Mutating a minibinder against dynein light chain

The target is dynein light chain from Schistocephalus solidus.

Target sequence: MSVQKDRLFQRPDVESCSPYLPPPKMYGGIELVKVDLPDEERDIALEKLNRLLDKYNVEKDIAQKLKKRMEKKFGGCWSCIVGCSFGCFLSHIEHEYLQVRAERKEVILYRAA

Starting minibinder sequence: PPRVINIDGYQELVLAEAEHDGKKYVIVLDINDPDDDVDVYLYEGDRDEYVFVPNVKLMREIIERFGVDKEEVMKEYQ

Modelled complex:
């Protein structure tokens, strides 16, 4: 099992170690990393994020506007993190979490309450 | 002057009114966040309420057919 043969037959043996991952799921120019939102929230969040990324460069401004606009649409208390490299450990409401990549930025959006 | 309506505590400038597939909609812009995208609300006449339309495809279709220049309407409001 030491050599992969990519043309005819491959045996699954260490799937997490494969250098060939499925292509990332995309929404326009946004790479979807972990999307765990109802469809309506997901679609609105991604559409707003796409426009914010086109219009604004300051990470804090993008995060603040996305959070506030999601709170307006869906209620609750949302939080958003935008940055190039960071560690995080979050509590969020089940099925109210989105993580994406765009323009060398990692974006996490979640509902905390 | 352009009409402003209150939806869930937000003041929304009415940019256009539309009828699509037998239903009435308004295209609106938050006067306190005018750089945000325009939104579409379904008018439910039997309850005299505006209901948010989260379907992006439907929202885009209504905006494309019935939308107007929000900057022009904002100038008239101000």

All structures and effects on binding described here are computational predictions, not measurements.

In terms of predicted binding, the binder mutation F52Y leaves the design on par with the starting sequence. In its loop, F52 rests against the target's I44, K73 and F74. Tyrosine keeps the aromatic ring and adds a hydroxyl, but of these partners it retains only K73. The narrower contact carries no evident cost, and the starting design remains the running best.

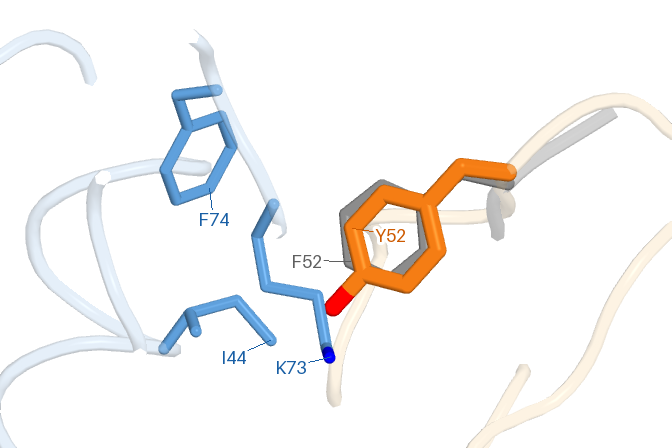
F52Y beside target residues I44, K73 and F74, with the old side chain in gray, the new one in orange and the target's residues in blue. Each close-up shows one of several predicted models, with close polar atoms joined by dashes; only those that persist from model to model count as bonds in the text.

The F66Y mutant is predicted to be about as able to bind the target as the running best. Position 66 lies in the binder's first helix, where neither ring makes a lasting contact with the target, so the added hydroxyl presumably has nothing there to engage. The mutation is not kept.

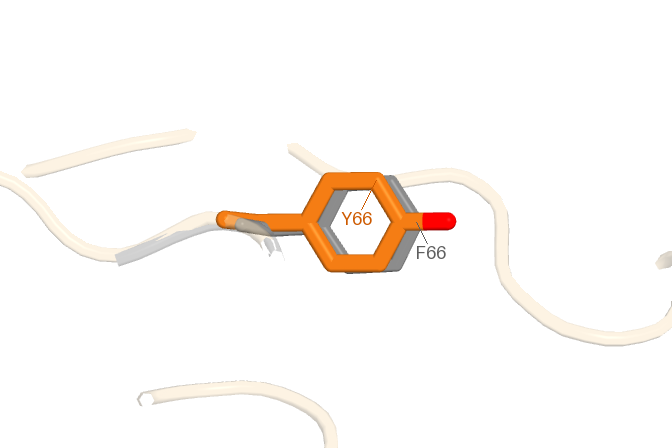
F66Y, with no target residue near enough to be drawn.

Given D35E, binding is expected to be essentially unaltered. The binder's loop residue D35 lies against the target's K55 and forms a salt bridge with it. Glutamate, longer by a methylene group, gives up the packing but preserves the bridge, which suggests that the charge pairing tolerates either length. The running best retains D35.

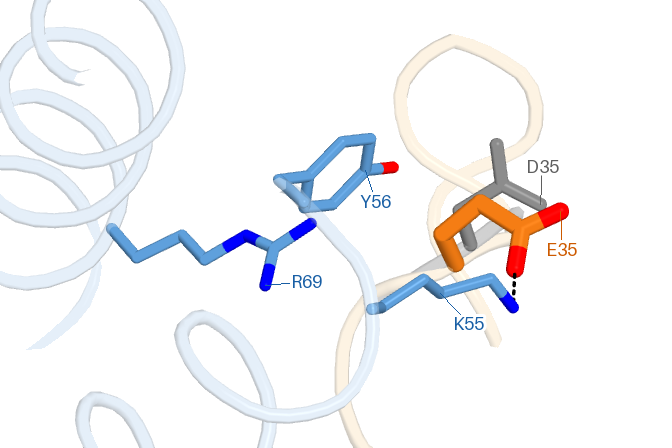
D35E with target residues K55, Y56 and R69.

Introduced into the running best, D39Q produces a loss in predicted binding. D39, on the binder's fourth strand, forms a salt bridge with the target's K73, whereas the neutral glutamine only grazes that lysine. The binder also shifts on the target, and its D37, F52 and P54 lose their packing against the target's R51, I44 and E40, respectively. The aspartate may therefore help to position the whole binder, and it stays.

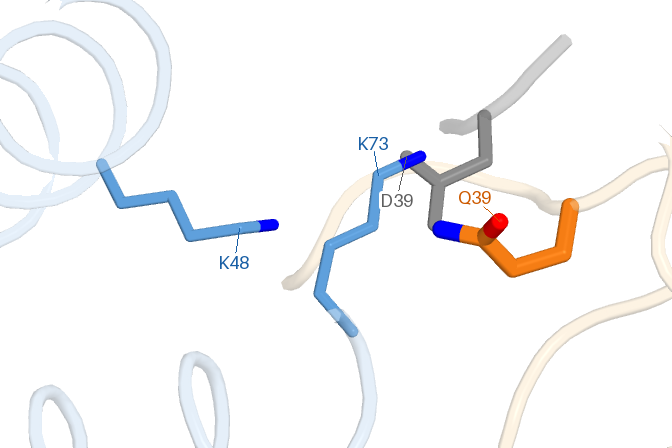
D39Q with target residues K48 and K73.

For Y10D, the computed verdict is neutral. Y10, on the binder's second strand, leans on the target's K72, and the much smaller aspartate does so too. No salt bridge appears, although a negative charge near the lysine might compensate for the missing ring. Y10 is retained.

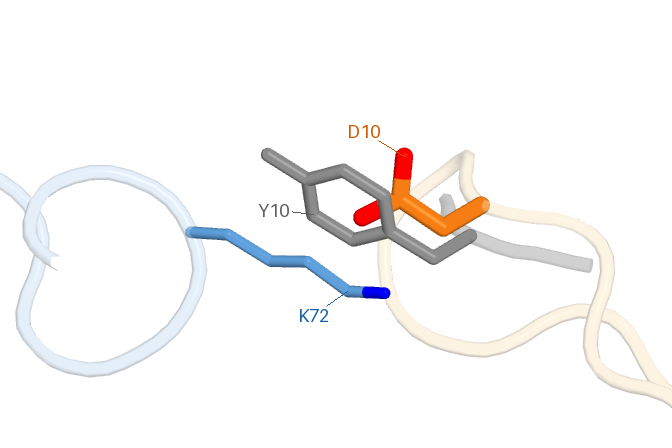
Y10D with target residue K72.

Here E12K lowers predicted binding. E12, also on the binder's second strand, forms a salt bridge with the target's K72, and the mutation replaces that pairing with a positive charge close to the same lysine. The binder's D33 and D36 gain bridges to target K72, and its D35 gains a hydrogen bond to target Y56, but these apparently do not offset the close approach of like charges. The mutant is set aside.

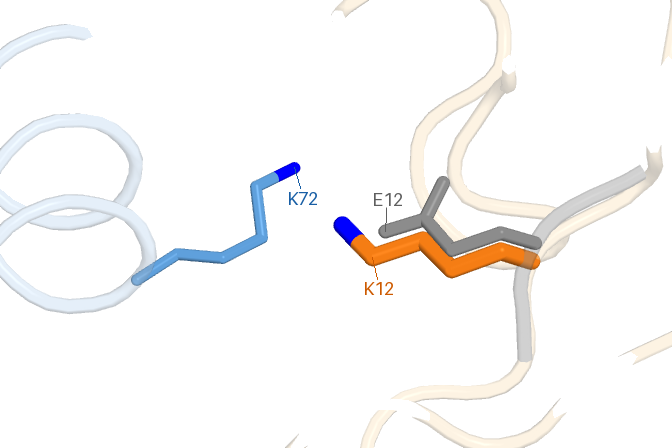
E12K with target residue K72.

As far as modelled binding goes, D8E leaves the binder level with the running best. Neither acid at this loop position holds a steady contact with the target. A hydrogen bond appears elsewhere, between binder D35 and target Y56, without a clear benefit, and the starting design still stands.

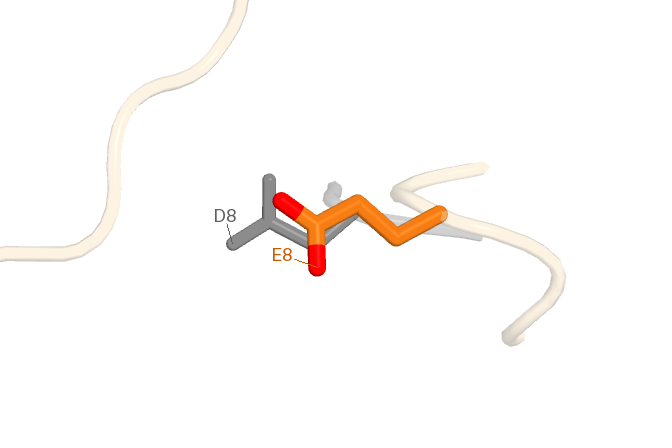
D8E, with no target residue close enough to show.

The N55G mutant is predicted to be better able to bind the target. The binder's loop residue N55 has no persistent target contact, and glycine only brushes the target's E40. Binder D35 gains a hydrogen bond to target Y56, while the binder's F52, P54 and V56 lose their packing against the target's I44, E40 and D43, respectively. These contacts do not readily explain the gain. One possibility is that glycine, with its wide range of backbone angles, lets the loop settle more comfortably. This mutant becomes the running best.

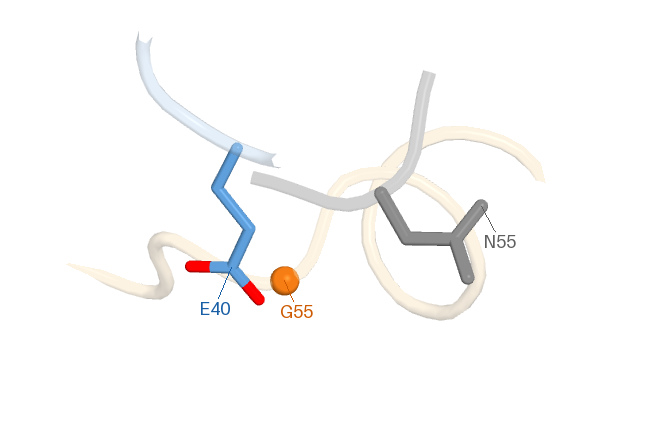
N55G with target residue E40.

With Y10L, binding is expected to be greatly diminished. Leucine on the binder's second strand still sits against the target's K72, and binder D36 even gains a salt bridge to that lysine, so the contacts leave the loss unexplained. Since aspartate is tolerated here in the starting design, the site may prefer an aromatic or acidic neighbor for the lysine's charge over a purely aliphatic one. Y10 stays.

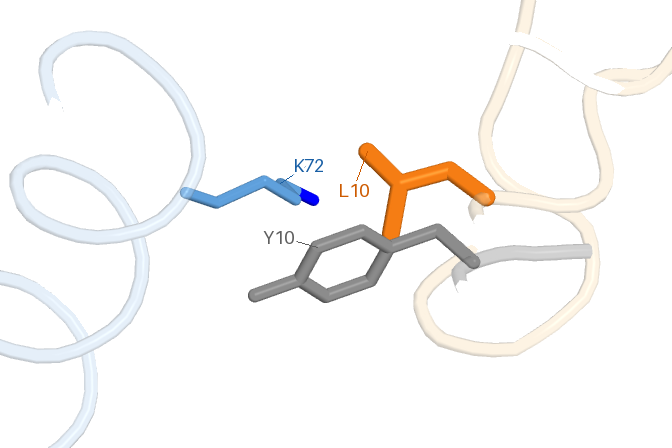
Y10L with target residue K72.

Placed in the running best, D39E produces a large loss in predicted binding. On the binder's fourth strand, glutamate keeps the salt bridge to the target's K73 and adds one to its R69. However, the binder moves on the target, and binder V56 comes away from target I44. Glutamine and glutamate are both longer than aspartate and both displace the binder, suggesting that this position needs a short reach and that charge alone is not enough. D39 is retained.

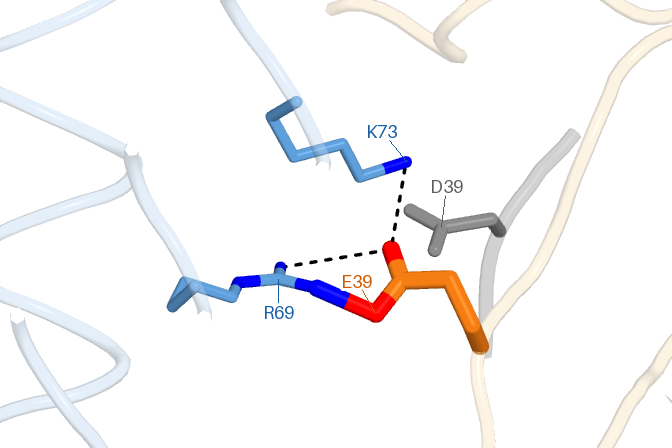
D39E with target residues R69 and K73.

For E12R, the computed verdict is a gain. The salt bridge from the binder's second strand to the target's K72 disappears, and arginine makes only glancing contact with that lysine. The binder's D33 and D36 now bridge to it, while the hydrogen bond from binder D35 to target Y56 is lost. The same new bridges accompany the unfavorable E12K, so they cannot be the whole explanation. Arginine may succeed because it avoids holding its charge close to target K72, although the two mutants also differ by N55G. E12R joins N55G in the running best.

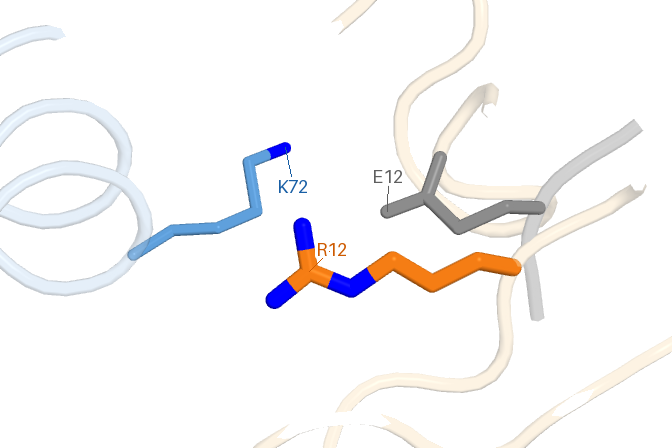
E12R with target residue K72.

Here N6D keeps predicted binding about steady. Position 6 is on the binder's first strand, and neither the amide nor the acid engages the target consistently. An extra negative charge without a partner seems to add little, and the mutation is not carried forward.

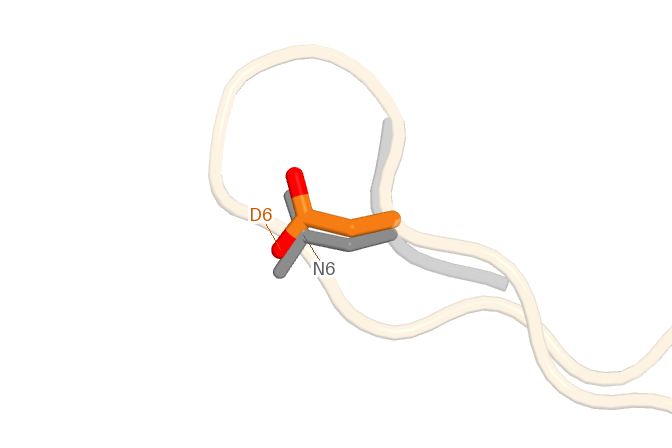
N6D, with no target residue within drawing range.

In terms of predicted binding, D36E makes the binder far inferior to the running best. The binder's loop residue D36 forms salt bridges with the target's K48, R69 and K72 and also nestles against that arginine. Glutamate keeps the packing and the lysine bridges but loses the bridge to target R69, and the binder shifts. Binder D37 trades its bridge to target K48 for packing against target R51, binder D35 gains a backbone hydrogen bond to target K55, and binder F52 replaces V56 against target E40. The longer side chain probably cannot fit this cluster of positive charges without moving its surroundings. D36 stays.

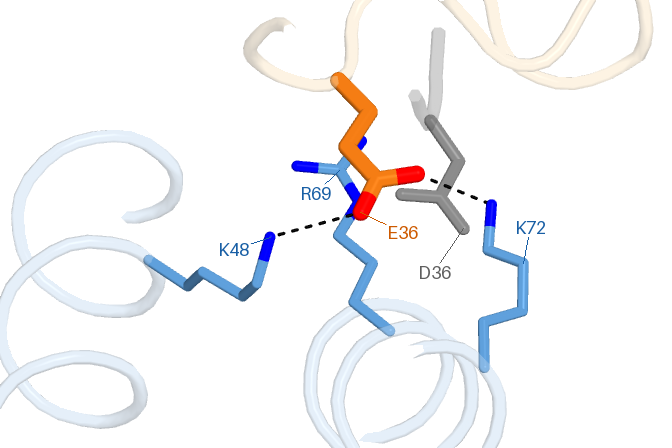
D36E with target residues K48, R69 and K72.

The F52Y mutant, now made alongside N55G and E12R, is predicted to be better able to bind the target. In this background the binder's F52 rests only on the target's K73. Tyrosine keeps that contact, adds packing against target F74 and forms a hydrogen bond with target E40. The backbone of binder G55 also gains a hydrogen bond to that glutamate, while binder V56 ceases to pack against it. The same mutation is neutral in the starting design, so the intervening changes, perhaps the nearby glycine, seem to place the loop where the hydroxyl is useful. F52Y is carried forward.

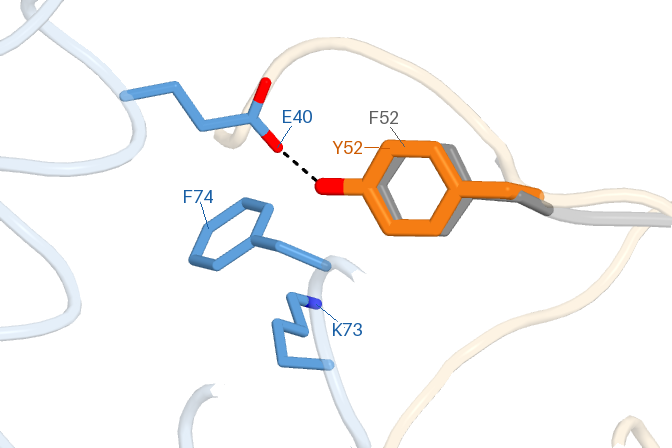
F52Y with target residues E40, K73 and F74.

Given V53D, binding is expected to be diminished. V53, in the same binder loop, lightly touches the target's E40, whereas aspartate finds no steady partner. The backbone hydrogen bond from binder G55 to target E40 is lost, and binder V56 returns to lie against that glutamate. Repulsion between the acids plausibly disturbs the loop. The running best keeps V53.

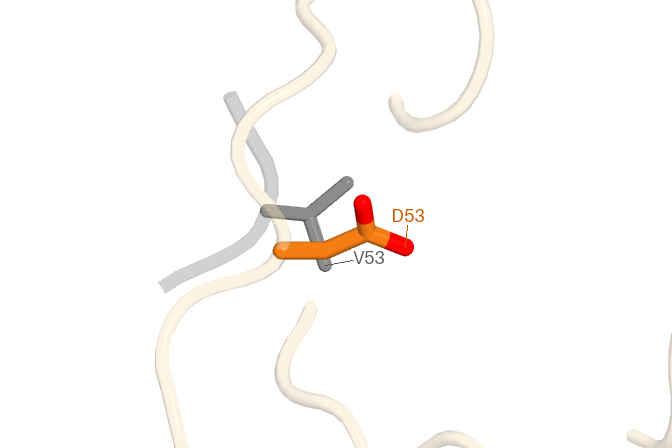
V53D, with no target residue near enough to appear.

Introduced into the running best, G55Q produces a loss in modelled binding. The binder's loop gives up the glycine's backbone hydrogen bond to target E40, and glutamine makes no lasting contact in its place. Binder V56 also moves from the target's I44 to its E40. Both asparagine and glutamine fare worse than glycine here, consistent with a loop that benefits from backbone freedom or from the absence of a side chain. G55 is retained.

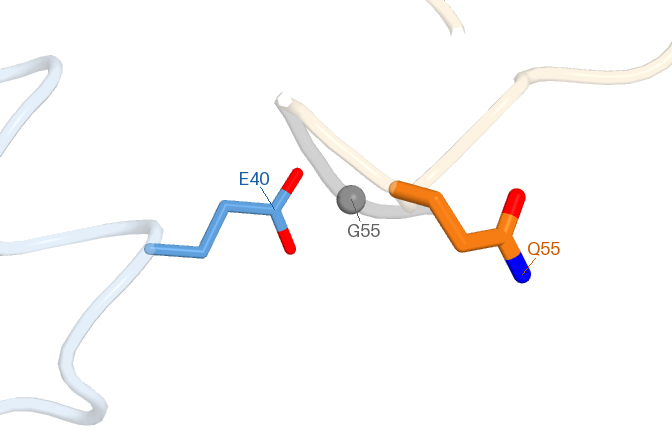
G55Q with target residue E40.

The best design overall carries E12R, F52Y and N55G. It is predicted to bind far better than the starting design, and its interface is modelled with confidence.

Final sequence: PPRVINIDGYQRLVLAEAEHDGKKYVIVLDINDPDDDVDVYLYEGDRDEYVYVPGVKLMREIIERFGVDKEEVMKEYQ

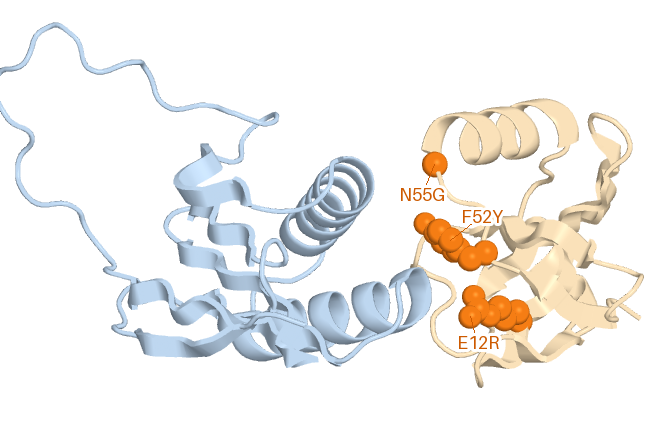
The whole final complex, with the target in pale blue, the binder in pale orange and the side chains that differ from the start as orange spheres.

Against this target, the predictions favor a binder that meets a positively charged helical surface with well-placed acids. Binder D36 pairs with the target's K48, R69 and K72, and binder D39 with its K73, and both positions favor the short aspartate. Around them, the binder's D30 meets target K72, its D33 meets target R69 and K72, and its D37 meets target K48 and R51. Binder position 35 accepts either acid opposite target K55. Near target K72, the binder does well with tyrosine at 10, where aspartate is also tolerated in the starting design, and with arginine at 12.

The target's acidic and nonpolar residues call for different partners. The predictions favor tyrosine at binder position 52 together with glycine at 55, so that both hydrogen bond to target E40 while the ring lies against target K73 and F74. Binder V56 covers target I44, and binder R60 pairs with target E47. The changes to avoid in the binder, as modelled, are longer side chains at 36 or 39, leucine at 10, lysine at 12, aspartate at 53 and an amide side chain in place of glycine at 55.